The target is the molybdopterin synthase sulfur carrier subunit from Calditrichota.

Target sequence: MKVKLKFFAQLKEAARCSEKEVEMAAGARVADLARLLGEQFPEIDKYLNTVSFAVDNEYATPETPLHEGCEVALIPPISGG

Starting minibinder sequence: SDPAKARRIVDLLRENPEHRAVAAVLRAQARSARHLARYVEAFDRENGGFFSPELMERVRAVVQ

A model of the two together, with the target as the first chain:
Amino acid sequence: MKVKLKFFAQLKEAARCSEKEVEMAAGARVADLARLLGEQFPEIDKYLNTVSFAVDNEYATPETPLHEGCEVALIPPISGG
Amino acid sequence: SDPAKARRIVDLLRENPEHRAVAAVLRAQARSARHLARYVEAFDRENGGFFSPELMERVRAVVQ
């Protein structure tokens, strides 16, 4: 299952790219993707506890299922509130 | 009304397809239209002018 990642702001800098494709097992969820990213991209692992995810431009939770060809945006938190 | 104002802000952001994921995340975190407008401004500021000045003016106008 192919998943398209989109990195924003300091994640784009840390990952050294704005987009990347990753392969996920069938039935994977956002939580599984977050774990894989921490393993494959050590330079962004420290951000993964605070980023928000969107799947196909919709806010996602750790339980949100992924699907073939979906786009997952990683959006860092804002400092103000 | 506040839900209508929040929706209007989201609609303004969604006019550019590249803003749609950010719009969804900021909307999910905001508790009011005014809170959402502040989040949009903070994201823009912290990201070197991510949104256009014209868009930011329109967003501010929604909540005055």

All structures and binding outcomes described here are computed, not measured.

What does V25N+A28I+N47L do to the starting binder?

Result: The variant is predicted to bind far more weakly. In the starting binder, Val25 and Ala28 of helix 2 rest on the target, the first on Ser52 and Ile75 and the second on Tyr59, while Asn47 of helix 3 meets target Ala9. The variant cannot be placed reliably. A polar amide beside target Ile75 may be costly, but the three effects cannot be separated.

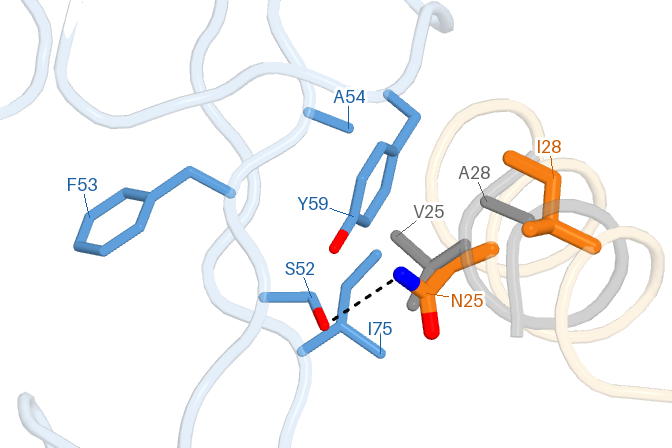
V25N and A28I near target Ser52, Tyr59 and Ile75, with old side chains gray, new ones orange and target residues blue. Only one of the repeated predictions is pictured each time, with dashes for its possible hydrogen bonds; the text goes by what most predictions agree on, which may be fewer bonds.

How does A42V, in helix 3, compare with the starting design?

Result: Predicted binding is about the same. Binder Ala42 lies against target Ile78, whereas valine only grazes Ile78 and Ser79. The added methyl groups seem to find little to grip on this target loop, and the starting design remains the current lead.

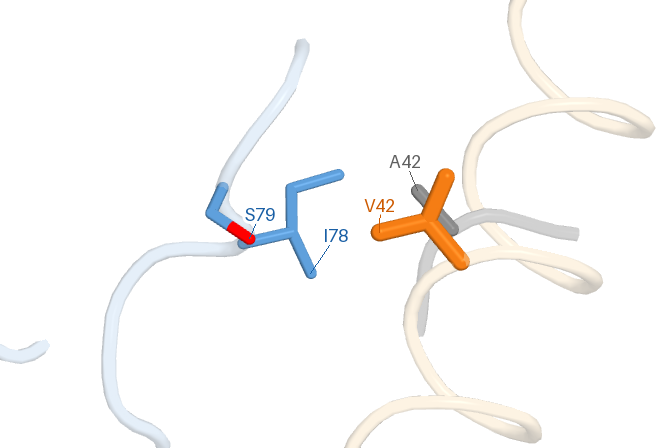
A42V beside target Ile78 and Ser79.

What happens when E46R reverses a charge in helix 3?

Result: There is little change in predicted binding, so glutamate stays. Binder Glu46 touches target Ile78 and Ser79 and hydrogen-bonds to Ser79, including its backbone. Arginine bonds instead to the backbone of target Pro77 and Ile78, perhaps trading one polar hold on the loop for a comparable one.

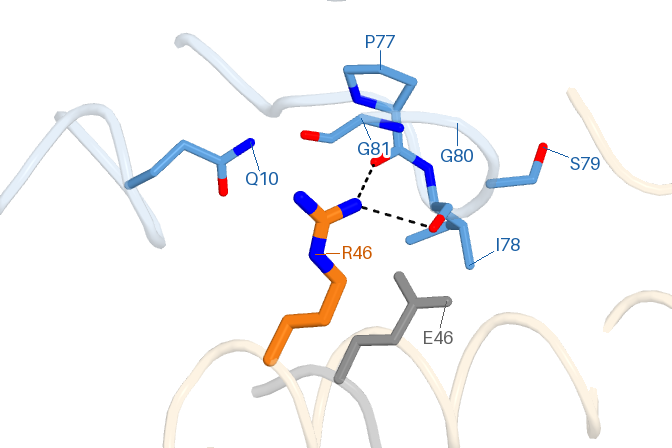
E46R with target Gln10 and the stretch from Pro77 to Gly81.

How does the binder fare with A21P+A24L+E46D?

Result: It is predicted to bind much more weakly, and no dependable bound arrangement emerges. In the current lead, binder Ala21 sits at the fringe of target Ala54, Asn57, Ala73 and Ile75, and binder Ala24 meets target Glu58. Proline could distort helix 2, leucine could crowd the interface, and the shorter aspartate could fall short of target Ser79. Any of these might contribute.

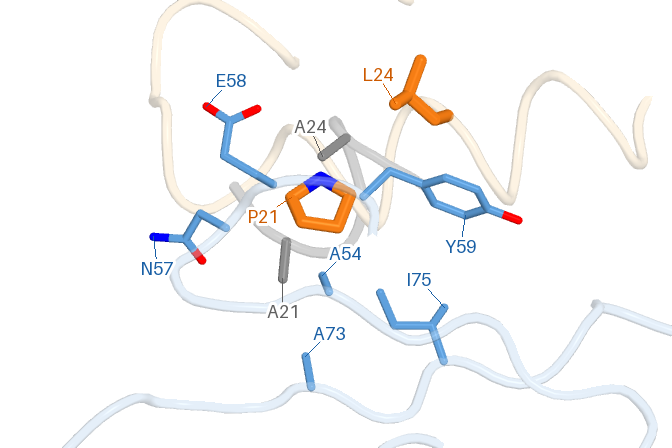
A21P and A24L near target Ala54, Asn57, Glu58 and Ile75.

What comes of exchanging a ring for a flexible chain with Y39M?

Result: Modelled binding stays roughly level, and the replacement is not kept. Binder Tyr39, in helix 3, leans on target Ile78, which methionine hardly reaches. This suggests that the ring's contact contributes little overall.

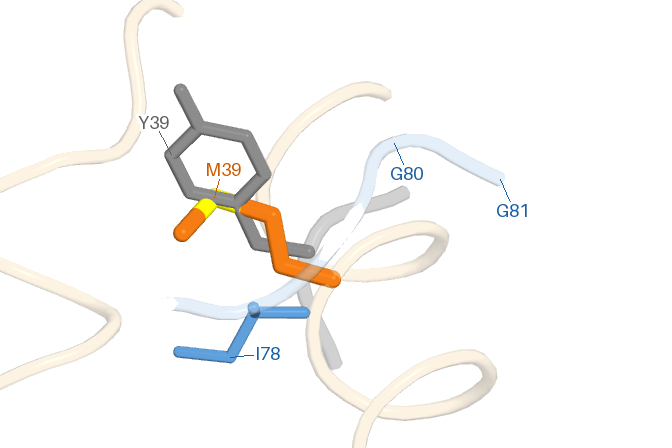
Y39M beside target Ile78, Gly80 and Gly81.

What is the effect of A24K in helix 2?

Result: This variant is predicted to bind more weakly. Binder Ala24 rests on target Glu58, so lysine might seem a natural partner, but it settles against target Tyr59 instead. Binder Arg20, Val22 and Ala28 lose their respective contacts with target Asn57, Phe8 and Tyr59. Binder Gln29 gains target Pro77 and a hydrogen bond to the Ile78 backbone, and binder Asn47 reaches target Phe8, but these gains apparently do not compensate.

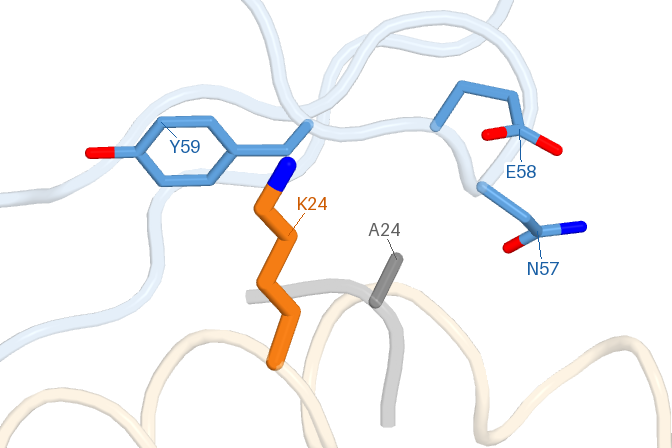
A24K with target Asn57, Glu58 and Tyr59.

What follows from enlarging a hydrophobic side chain with V25F?

Result: The binder is predicted to bind far more weakly. Its Val25 fits against Ser52 and Ile75 on the target's strands, whereas the phenylalanine variant has no trustworthy placement. The ring is probably too bulky for the space between helix and sheet.

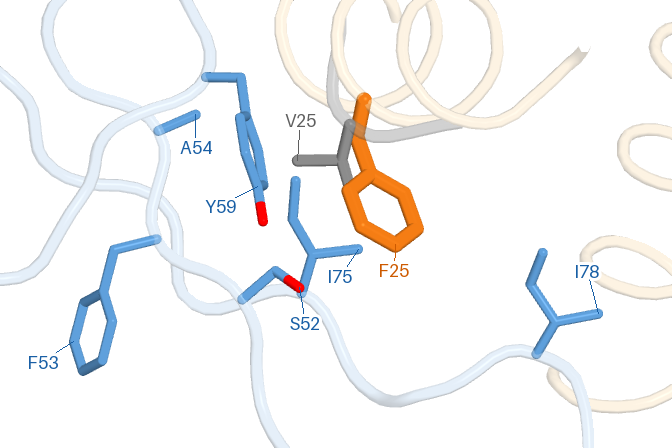
V25F among target Ser52, Phe53, Ala54, Tyr59 and Ile75.

How does Y39R, which adds a positive charge to helix 3, compare?

Result: It is predicted to bind more tightly and becomes the current lead. Binder Arg39 only skims target Ile78, where tyrosine makes fuller contact, while binder Phe43 gains a contact with target Pro76. The helix may sit a little better along the target, though arginine's own contacts do not explain the gain.

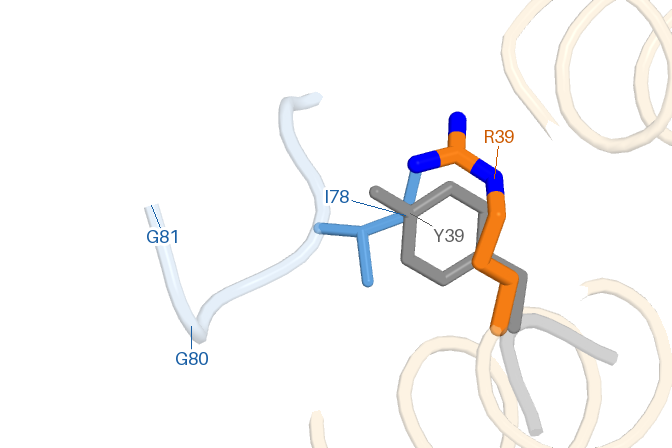
Y39R near target Ile78, Gly80 and Gly81.

With Arg39 in the binder, what does A42F do?

Result: The variant is predicted to bind more weakly than the current lead. Binder Ala42 now only brushes target Ile78, and phenylalanine spreads across Ile78, Ser79 and Gly80. However, binder Phe43 comes away from target Ile75 and Pro76, and binder Glu46 loses its bond to the target's Ser79 backbone. The ring seems to make its contacts at its neighbours' expense.

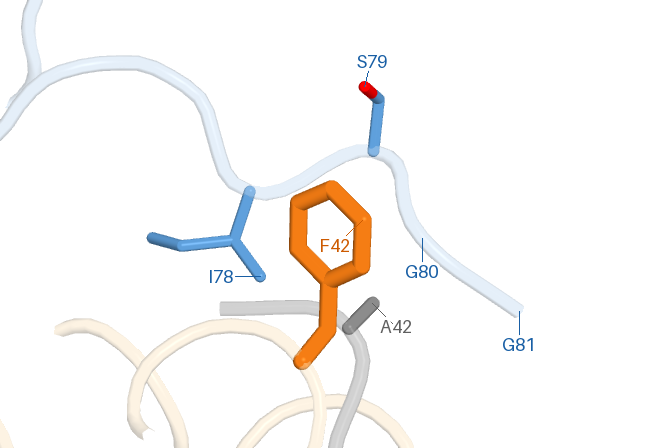
A42F beside the target loop from Ile78 to Gly81.

What about V22L+V25A+A42S?

Result: Together these give a design predicted to bind much more weakly, with no reliable position on the target. In the current lead, binder Val22 covers target Phe8 and Ile75, next to binder Val25 on target Ser52 and Ile75. Lengthening one valine and trimming the other may spoil this hydrophobic fit, although the serine in helix 3 arrives at the same time.

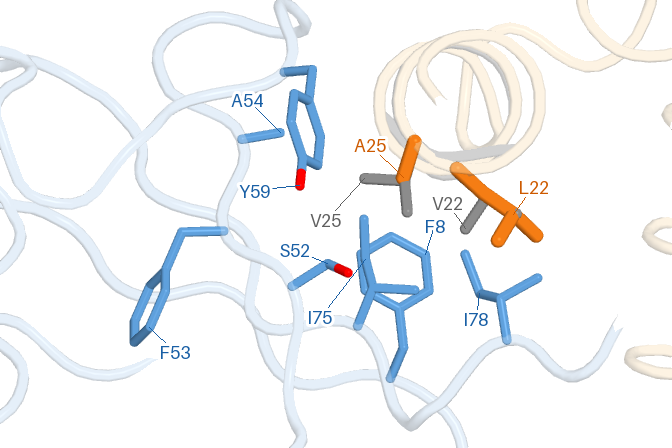
V25A and V22L near target Phe8, Ser52 and Ile75.

What does A42S do on its own?

Result: Predicted binding is essentially unchanged, and alanine stays. Binder Ala42 lightly touches target Ile78, and serine makes similarly faint contact with Ile78 and Ser79. This points to one or both valine replacements as the likely cause of the preceding loss.

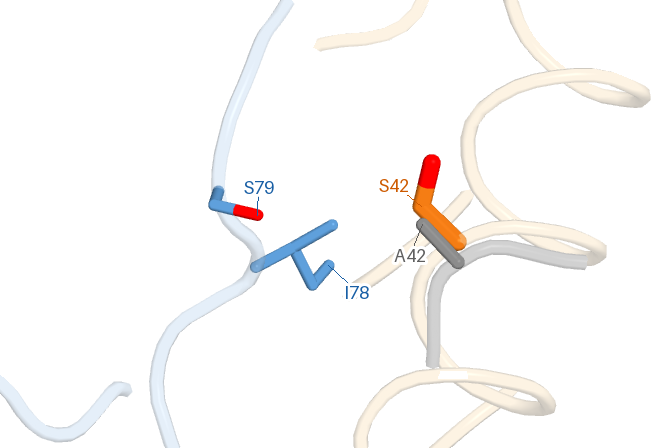
A42S with target Ile78 and Ser79.

How does the hydrophobic set V22I+F43M+E46L perform?

Result: It is predicted to bind far more weakly. Binder Ile22 keeps valine's contacts with target Phe8 and Ile75. In helix 3, however, Met43 holds only target Ile78, where Phe43 also reaches Ile75 and Pro76, and binder Leu46 cannot make glutamate's hydrogen bonds to target Ser79. These losses plausibly outweigh a new bond from binder Arg39 to the target's Ile78 backbone, but no single replacement can be blamed.

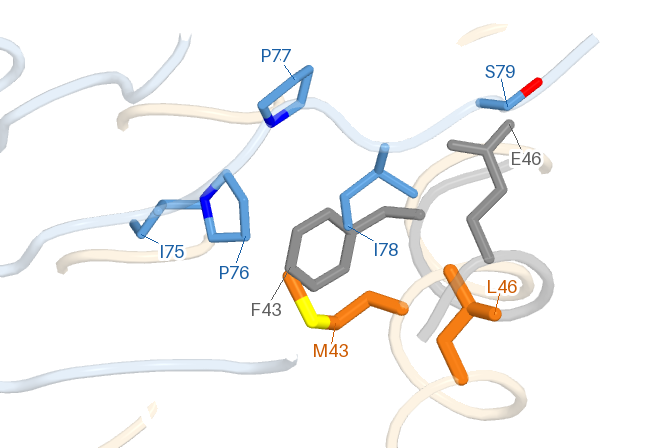
F43M and E46L along target residues Ile75 to Ser79.

What happens with E18M, at the edge of the interface in helix 2?

Result: With methionine here, the design is predicted to bind more weakly. Both the old and new side chains only graze target Phe8, but binder Val22 loses its contact with target Ile75. The cost may therefore be indirect, through a shift in how the helix sits.

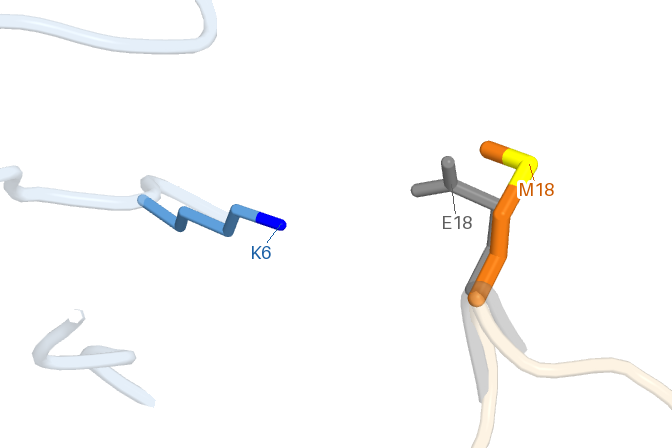
E18M shown with target Lys6.

How does F50W, in a binder loop, change things?

Result: This design is predicted to bind more weakly. Tryptophan lies against target Phe8 as phenylalanine does. Elsewhere, binder Val25 gains target Tyr59 while binder Phe43 loses target Pro76, so accommodating the larger ring may nudge the rest of the interface.

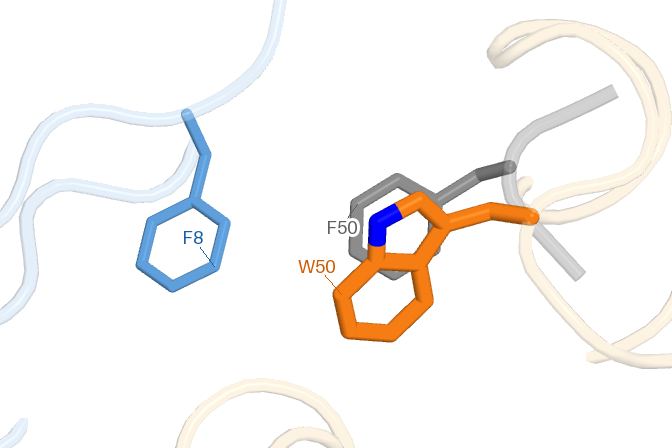
F50W beside target Phe8.

What is the combined effect of A28Y+E46Y+N47G?

Result: Computed binding is much the same, and the current lead stands. Binder Tyr28 keeps alanine's contact with target Tyr59. Binder Tyr46 gives up target Ser79 to lie on Ala9, Gln10 and Ile78, hydrogen-bonding to Gln10. Binder Gly47 lacks asparagine's contact with target Ala9, and binder Phe43 loses target Pro76. Gains and losses may cancel.

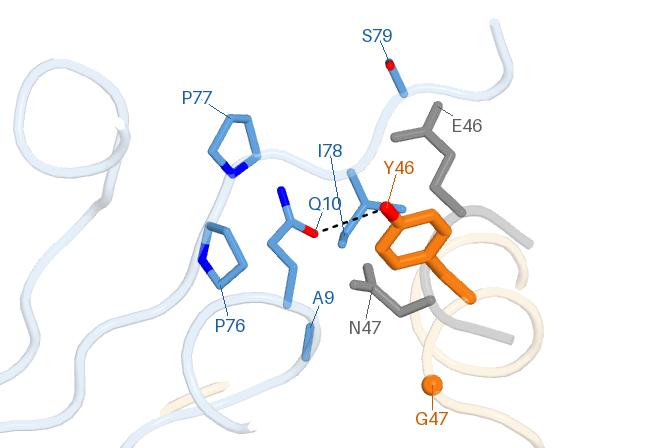
E46Y and N47G near target Ala9, Gln10, Ile78 and Ser79.

What does A42V do now that the binder carries Arg39?

Result: The variant is predicted to bind more tightly and becomes the current lead. Valine rests against target Ile78, which alanine only brushes, and binder His35 gains a hydrogen bond to the backbone of target Gly81. The same replacement is neutral alongside binder Tyr39, so its value appears to depend on the neighbour one helical turn away.

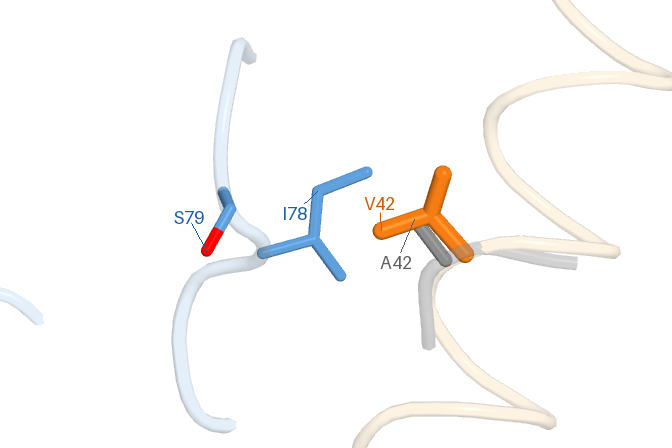
A42V next to target Ile78 and Ser79.

How does this lead respond to R20Y in helix 2?

Result: The variant is predicted to bind far more weakly. Tyrosine touches target Asn57 as arginine does, but the hydrogen bond from the binder's Ala21 backbone to that asparagine disappears, as does the one from binder His35 to target Gly81. Swapping a flexible, charged chain for a rigid ring may unsettle both helices.

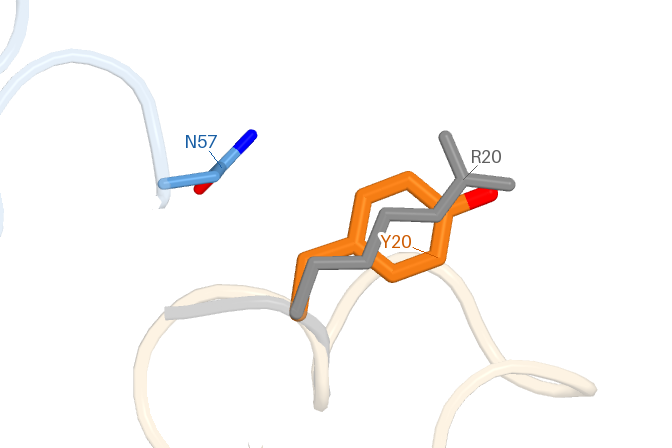
R20Y beside target Asn57.

What does K5R+A6V+N47A bring?

Result: This combination is predicted to bind more tightly, and all three replacements are kept. Binder positions 5 and 6, in helix 1, have no lasting contact with the target before or after. Binder Ala47 meets target Ala9 as asparagine does. A small, helix-favoring side chain may suit that nonpolar spot, but the contacts do not explain the gain, and none of the three is tested alone.

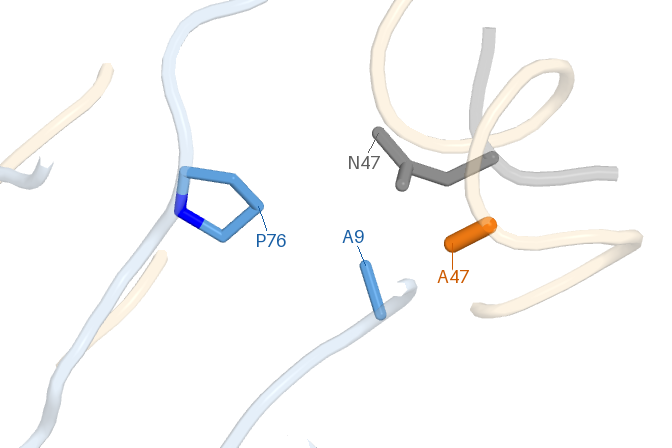
N47A near target Ala9 and Pro76.

Which design comes out best overall?

The binder carrying K5R+A6V+Y39R+A42V+N47A is predicted to bind far more tightly than the starting design, with a confidently modelled interface.

Final sequence: SDPARVRRIVDLLRENPEHRAVAAVLRAQARSARHLARRVEVFDREAGGFFSPELMERVRAVVQ

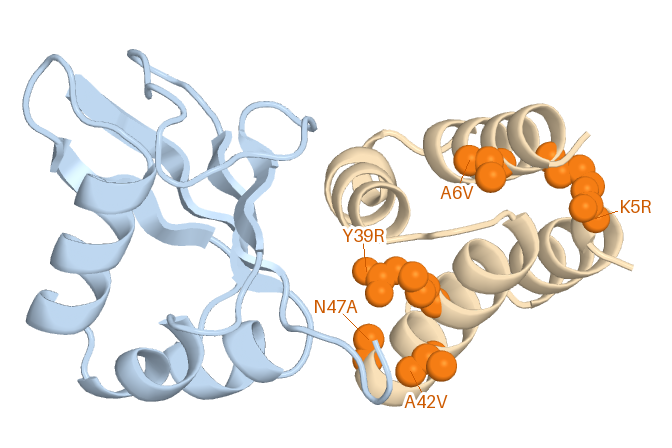
The final complex, with the target pale blue, the binder pale orange and side chains that differ from the start as orange spheres.

What does this target want from a binder?

Along helix 2, the predictions favor compact nonpolar side chains: Val22 and Val25 over target Phe8, Ser52 and Ile75, and Ala24 and Ala28 against target Glu58 and Tyr59. Binder Arg20 and the Ala21 backbone engage target Asn57, while binder Phe50 covers target Phe8 from a loop.

Along helix 3, they favor hydrophobic contact with target Ile78 through Val42 and Phe43, flanked by polar groups. Binder His35 and Arg39 bond to the backbone of target Gly81, with Arg39 also resting on target Ile78 in the final design. Binder Glu46 bonds to target Ser79, though arginine serves about as well in the starting design, and binder Ala47 meets target Ala9.

The predictions disfavor aromatic rings at binder positions 20, 25 and 42, lysine at 24, methionine at 18 and tryptophan at 50. Combinations that alter Val25, or replace Phe43 and Glu46 together, also fare poorly. A larger side chain can keep or add contacts of its own while costing others, so each replacement is best judged across the whole interface.